Nanobody substitutions against the RNase P modulator RnpM

The starting design was a 115-residue nanobody (VHH), modelled with its CDR2, CDR3 and part of its framework against RnpM from Ezakiella. Every structure and binding effect here was computed, and none of the binders was made or tested.

Target sequence (possibly one domain of the protein): MTKTKKEVLRTCIVCRKQFLKEDLIRVVRTADSLVVVDNTGKINGRGAYISKNEDVINDKNLRFRIQNALKVKFSDEEFEKLLSDIKEGAMLE

Starting nanobody, numbered sequentially rather than by an antibody scheme: QVQLQESGGGLVQPGGSLRLSCAASGSIIKNYQTGWYRQPPGKQREWVATITRRGYIAYADSVKGRFAISRDNAKNTVYLQMNDLKPEDTAVYYCNAYRGGHNSWGQGTQVTVSS

The two are predicted to dock like this:
């Protein structure tokens, strides 16, 4: 018999609303201080969650909010690469 | 659409090693976040290891230090080197490729560690 998973809610760091964890994009700061998109939900490290909403992903403050949440600083190049991965993760259906 | 085919599974004694291969076709594997999952008998599929598009590698705690994921872009193949195998590593192992919010899965390869 199939078991139902508990709903787990997380807060989007941009819009501050709660969503199901599966409807969010997790970014994680690794031990090497790299920030990666974590499609598994299991990569160890400090994490932050971002809504898959296009307005949220295109928010001009997204870089700052990620930097604050994860306590990191990005070069322009580092953020552009991360943003590309975030947009890839948001392209569901 | 990427197609994935796992190979390299089999029967091995505790402490032994196996190397799994995941051959990709229909697309270039370097553009994907790829990884390995496993399904132990009677249990849900669980994450094992990931290699991201940019080359970052992460492992589940249960396999860290014993398993090594790698990617050979020239062969369009992802590998899982499994060392110091234990009976609890017995499972069907699945290759996974993720891009654009979509997961692709292989058919799986059986690994059995017999005590």

In CDR2, R53 and R54 formed salt bridges with the target's helical D85, while Y56 lay on target T30, L34 and V36, and A58 on I43. Framework W47 rested on the target loop at T40, K42 and I43, and D61 hydrogen-bonded to N44. In CDR3, Y98 leaned on target N39, and the backbones of G100 and G101 hydrogen-bonded to E88.

Each step altered the template, meaning the best design up to that point. Substituted residues always belong to the binder, and their contact partners to the target.

Step 1. Q33F replaced a CDR1 residue that grazed V37 and N39, Y56W the tyrosine on T30, L34 and V36, and G101T a glycine bonded to the E88 backbone. With these substitutions, predicted binding came out far weaker than for the template. No reliable pose emerged. All three added bulk, so crowding was plausible, but none could be singled out.

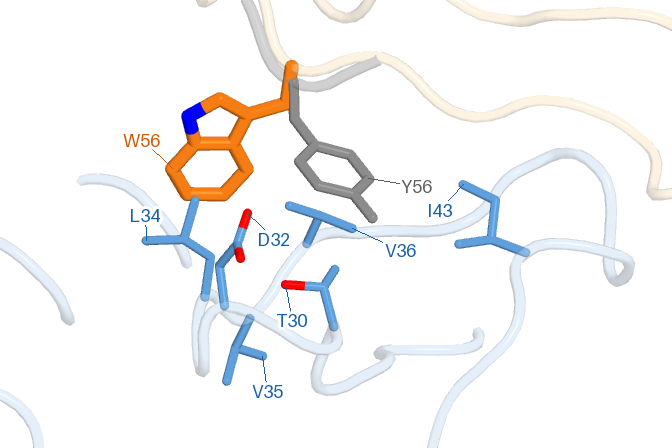
Y56W overlaid on the template's pose near target T30, L34 and V36, with the old side chain gray, the new one orange and target residues blue. Here and below, any dashes link polar atoms that lie close in one sampled model; the description keeps to bonds found in a majority of the models.

Step 2. The binder was changed by T50V, Y56P and Y98D, at residues that had brushed T40, covered the L34 patch and leaned on N39, respectively. What followed for predicted binding was impairment. The model could not place the variant with confidence. Removing two aromatic contacts may have hurt, as may proline's constraint on the CDR2 backbone.

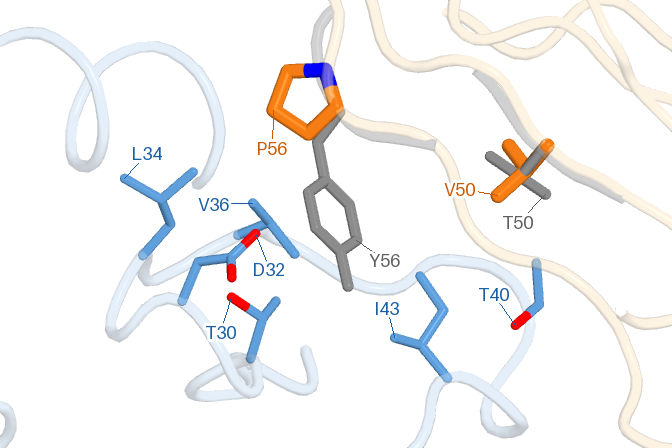
Y56P and T50V overlaid on the template's pose near target L34, V36, T40 and I43.

Step 3. R53K and G101R were assessed together, one at the arginine paired with D85, the other at the glycine bonded to E88. The predicted verdict was a gain, and the variant became the template. K53 formed a salt bridge with E88, and R101 lay against M91. Binder Q33 also settled onto N39, and R54 onto D85. Keeping a positive charge by the acidic helix and adding a long side chain by M91 may both have helped.

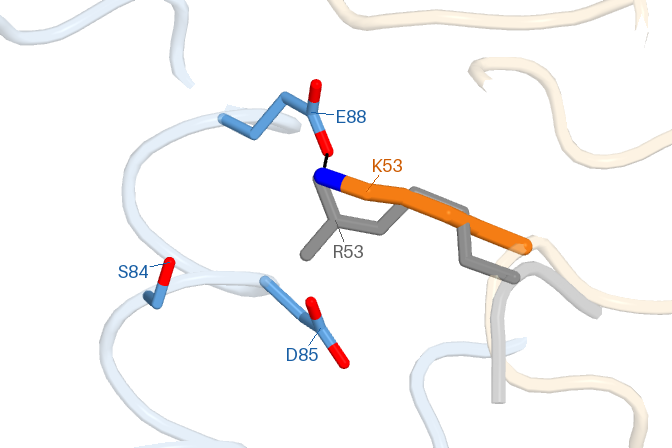
R53K beside target S84, D85 and E88.

Step 4. H102R replaced a CDR3 histidine that had no lasting contact. What it produced was essentially unaltered predicted binding, so the template stayed. R102 only grazed E93, which may explain the lack of benefit. New contacts from binder Q33 to the N39 backbone, T50 to T40 and R99 to E93 brought no net gain.

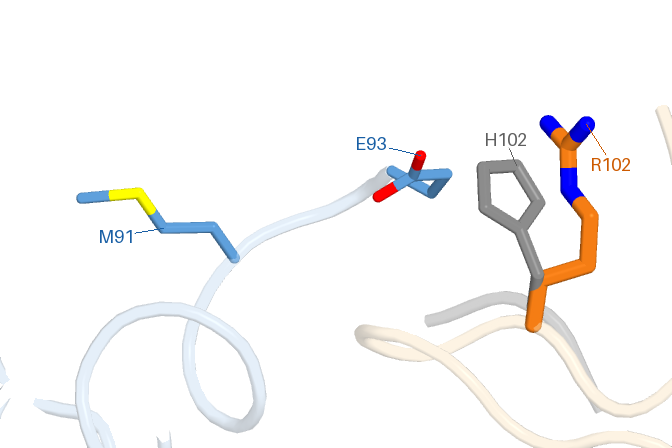
H102R beside target M91 and E93.

Step 5. R54Y replaced the arginine that lay on K81 and paired with D85, and H102R again replaced the free histidine. With this pair, predicted binding came out far weaker than for the template, and no dependable pose was found. Since H102R alone had been neutral, the likely cause was R54Y, perhaps because this pose relied on the D85 salt bridge.

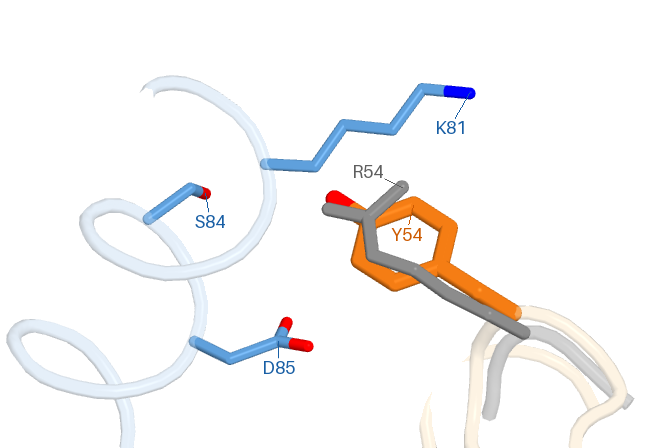
R54Y near target K81, S84 and D85.

Step 6. The binder was changed by Y56F on the L34 patch, R99E at an arginine salt-bridged to E88, and G100D at a glycine skimming E88, G89 and M91. What followed was a large predicted impairment, with the placement left uncertain. Two new carboxylates near E88 would probably have been repelled, although the loss of the tyrosine hydroxyl could not be judged separately.

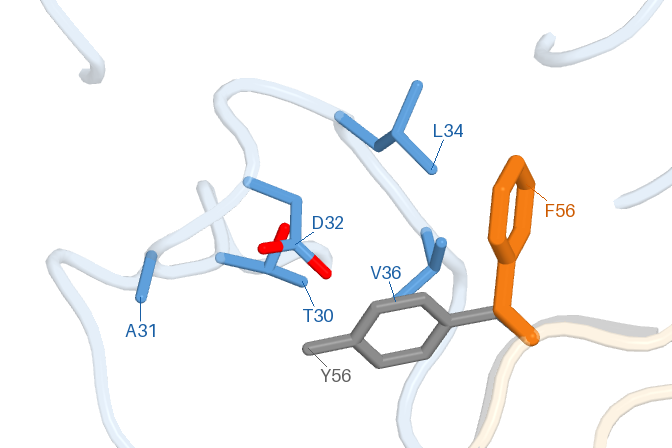
Y56F overlaid on the template's pose near target T30, D32, L34 and V36.

Step 7. Q33K, Y56K and R101I were assessed, replacing a hydrogen bond to N39, the ring on the L34 patch and the contact with M91. The predicted verdict was a large loss. No trustworthy pose remained, and with three contacts disturbed at once, the cause could not be assigned.

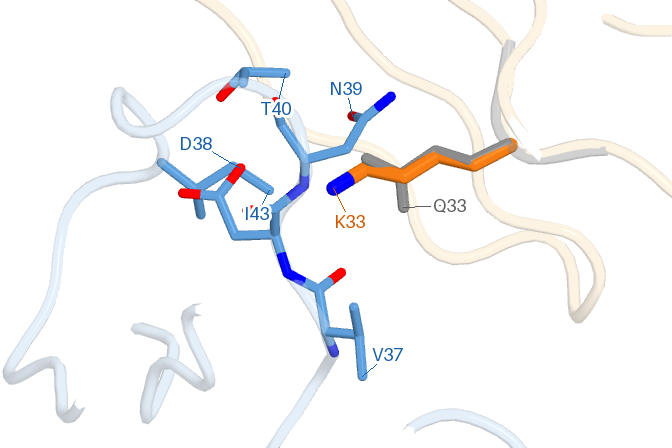
Q33K overlaid on the template's pose near target V37, D38, N39 and T40.

Step 8. R99G removed the CDR3 side chain that lay against E88 and formed a salt bridge with it. What it produced was weaker predicted binding, without a well-defined pose. This single substitution suggested that the charge pair helped hold CDR3 in place, in keeping with step 6, though glycine may also have loosened the loop.

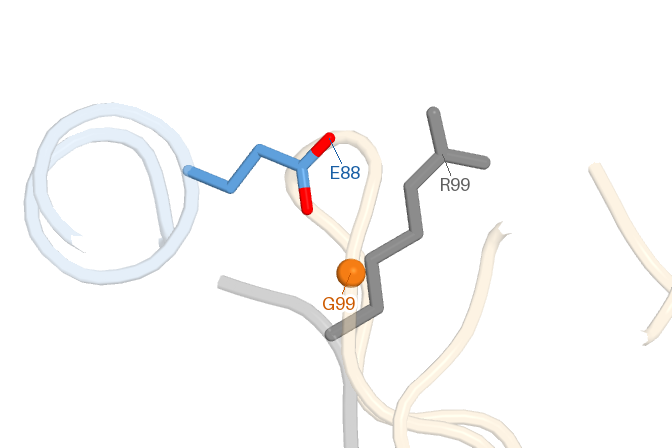
R99G near target E88.

Step 9. R54N replaced the arginine on K81 and D85, R101Q the arginine on M91, and H102F the uninvolved histidine. With these, predicted binding came out weaker than for the template. N54 only brushed V36 and D85, and neither Q101 nor F102 held a contact. Binder K53 picked up D85, and Q33 bonded to the V37 and N39 backbones, but this apparently did not make up for the two arginines.

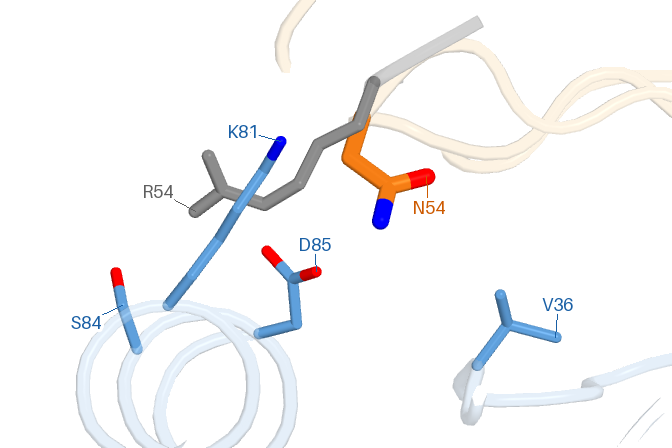
R54N near target V36, K81, S84 and D85.

Step 10. The binder was changed by G100I alone, where glycine had lightly touched E88, G89 and M91. What followed for predicted binding was severe impairment, and the variant found no reliable position. In this pose there may have been no room for a branched side chain, or the loop may have needed glycine's backbone freedom.

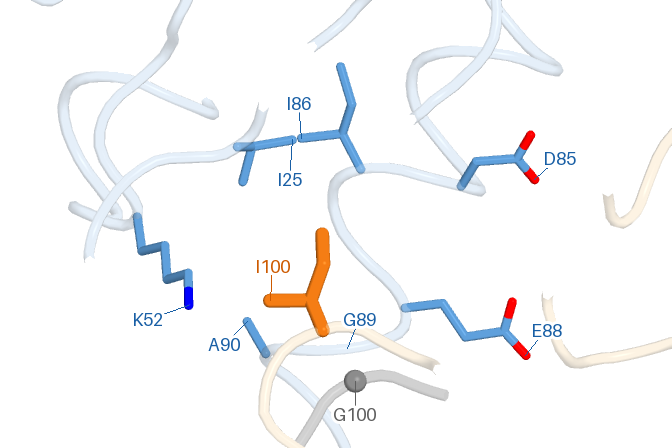
G100I near target D85, I86, E88 and G89.

Step 11. Q33R, G100A and R101T were assessed, at the glutamine bonded to N39, the glycine near G89 and the arginine on M91. The predicted verdict was a large loss, with no credible pose. Even alanine may have been awkward at position 100 in this arrangement, but the other two substitutions could equally have been responsible.

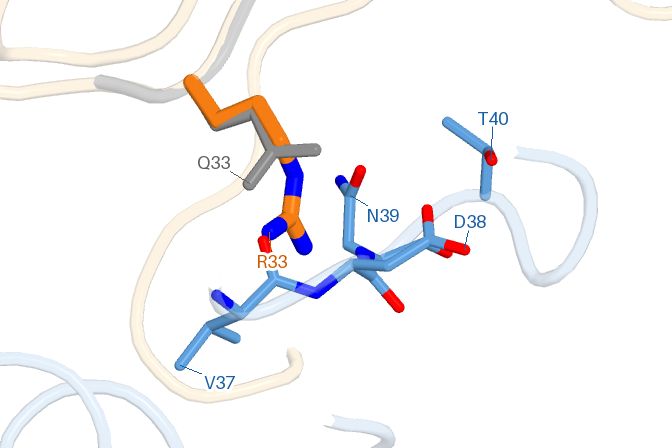
Q33R overlaid on the template's pose near target V37, D38, N39 and T40.

Step 12. Y56D replaced the ring on T30, L34 and V36, and I57T its CDR2 neighbour, which had no regular contact. What they produced was much tighter predicted binding, and both entered the template. The pose shifted: D56 lay on L34 alone, and T57 grazed D32 and L34. Binder Q33 traded N39 for a hydrogen bond to the V37 backbone, while framework Y37 took over T40 from W47 and hydrogen-bonded to it. Aspartate is no natural match for leucine, so the benefit probably came from the repositioning. Neither substitution was tried alone.

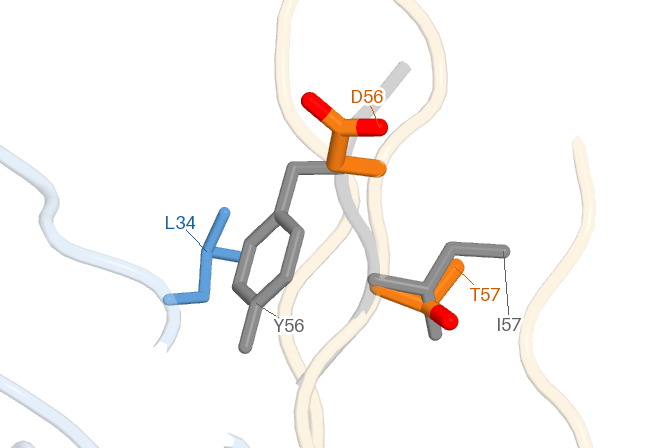
Y56D and I57T beside target L34, with the old binder overlaid on the new pose.

Step 13. R101V replaced the arginine that still lay on M91. With it, predicted binding came out weaker than for the template. V101 touched L92 instead. A short, branched side chain seemed a poor replacement for arginine's reach or charge, consistent with the losses in variants carrying threonine, isoleucine or glutamine here.

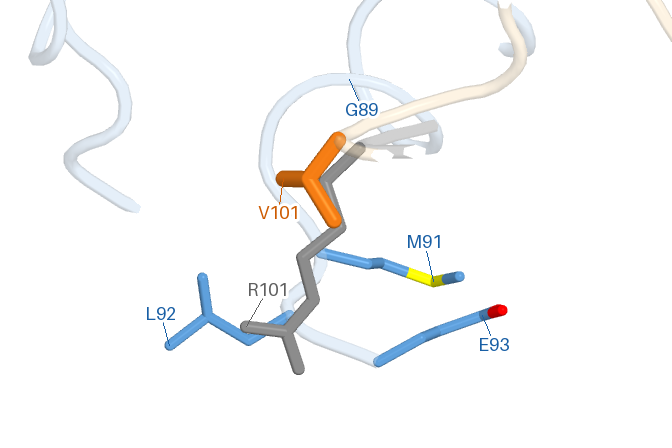
R101V near target G89, M91, L92 and E93.

Step 14. The binder was changed by T50E, at a CDR2 threonine in light contact with I43. What followed was a large predicted impairment, and no pose could be trusted. The substitution probably forced a longer, charged side chain against the hydrophobic surface of L34, V36 and I43, where shedding its water would be costly.

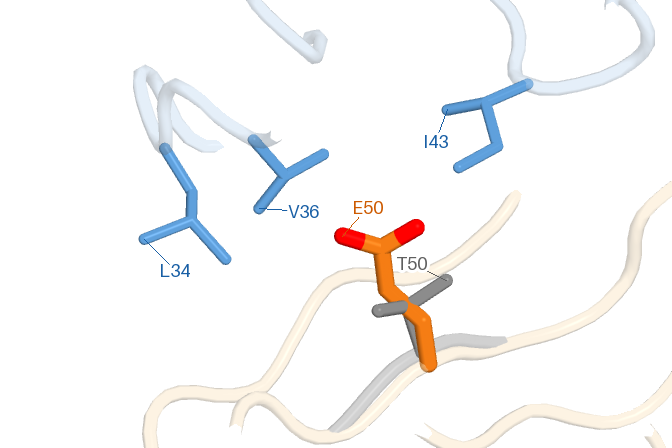
T50E overlaid on the template's pose near target L34, V36 and I43.

Step 15. R54Y was assessed on its own. The arginine still paired with D85, but also lay on K81, close to its positive charge. The predicted verdict was a gain, and Y54 joined the template. Tyrosine kept the K81 contact without the repulsion, which apparently outweighed losing the salt bridge. The contrast with step 5 suggested that its value depended on the shifted pose.

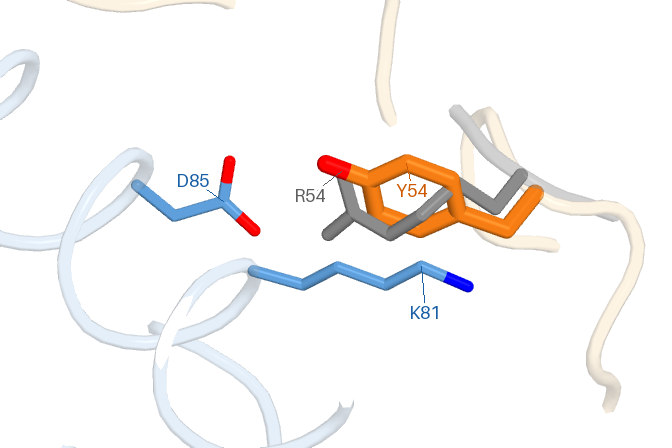
R54Y beside target K81 and D85.

Step 16. T34V in CDR1 and H102R in CDR3 replaced residues without stable contacts, and Y98Q replaced a ring lying on V37 and N39. What they produced was tighter predicted binding, and all three were carried forward. V34 made no lasting contact. Q98 hydrogen-bonded to the V37 and N39 backbones, while R102 bonded to N39 through its own backbone and formed a salt bridge with E93. Binder G100 also gained a backbone bond to N39, T52 met L34 and R101 met G89, though N103 lost one bond to N39. The richer polar network probably explained the gain, but the credit could not be divided.

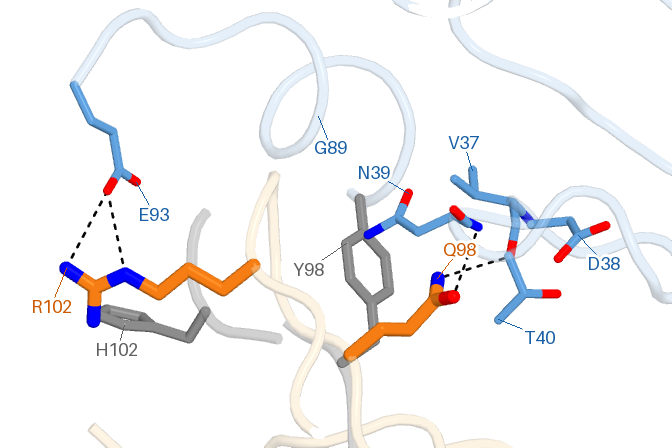
Y98Q and H102R near target V37, N39 and E93.

Step 17. N103Q lengthened a CDR3 residue that lay on N39 and hydrogen-bonded to its backbone. With it, predicted binding came out about equal to the template, which was retained. Q103 made the same contacts, so either amide appeared to serve.

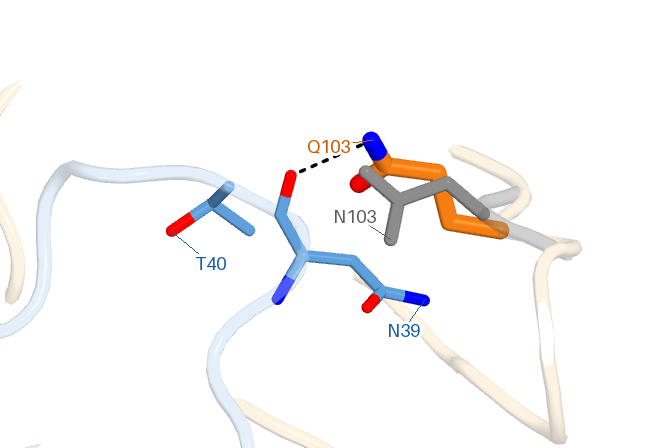
N103Q beside target N39 and T40.

Step 18. The binder was changed by T57R, where threonine had grazed D32 and L34, and G100K, where glycine's backbone had bonded to N39. What followed for predicted binding was no net effect, and neither was kept. R57 remained peripheral, while K100 preserved the backbone bond and lay against E88 and M91. Binder Y54 gained a hydrogen bond to D85, and R101 met K52 and M91, but T52 left L34. Unlike in step 10, position 100 accepted a large side chain, perhaps because the pose had changed or because lysine is flexible and complements E88.

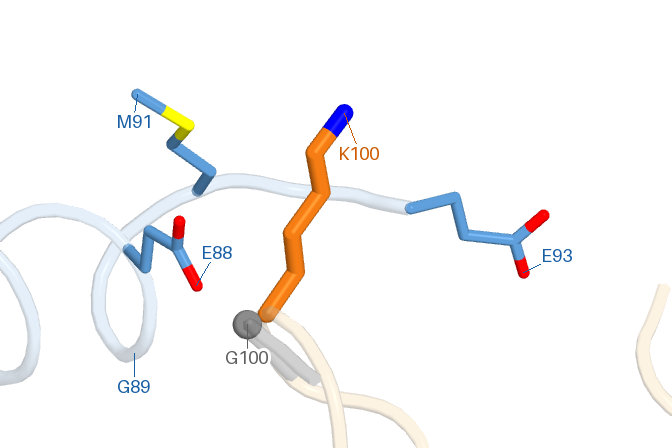
G100K near target E88, G89, M91 and E93.

The best design overall came from step 16 and carried T34V, R53K, R54Y, Y56D, I57T, Y98Q, G101R and H102R. Its predicted binding was far stronger than that of the starting design, and its interface was modelled with confidence.

Final sequence: QVQLQESGGGLVQPGGSLRLSCAASGSIIKNYQVGWYRQPPGKQREWVATITKYGDTAYADSVKGRFAISRDNAKNTVYLQMNDLKPEDTAVYYCNAQRGRRNSWGQGTQVTVSS

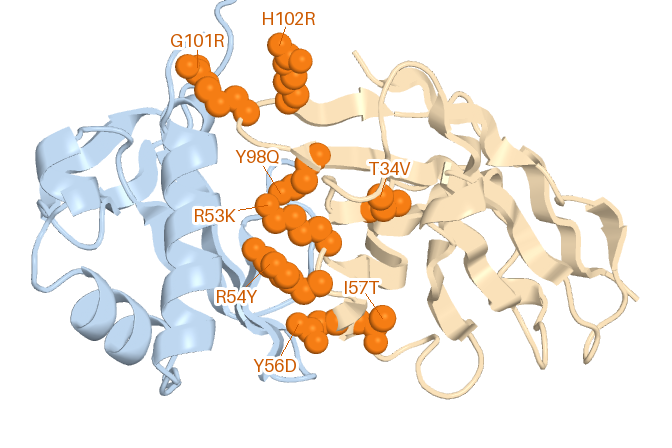
The whole final complex, with the target pale blue, the binder pale orange and the side chains that differ from the start as orange spheres.

The predictions favored a binder that supplied hydrogen bonds to the target's V37–T40 stretch. The amides of Q33, Q98 and N103, the backbones of G100 and R102, and framework Y37 provided them, with W47 and W105 covering nearby target residues. Positive side chains suited the acidic sites: K53 at D85 and E88, R102 at E93, and framework K64 at D32. Position 101 did best as arginine, beside G89 and M91, despite the nearby target K52. In the final pose, neutral tyrosine was preferred at 54, against K81, and the L34 patch was met by compact residues at 52, 56 and 58.

The predictions disfavored glutamate at 50, valine at 101 and, in the earlier pose, isoleucine at 100 or removal of R99. Variants with an aromatic or basic replacement at 33, or acids facing E88, also fared poorly, though only in combinations. Positions 54 and 100 behaved differently after the binder shifted, so their preferences were best read as specific to each pose.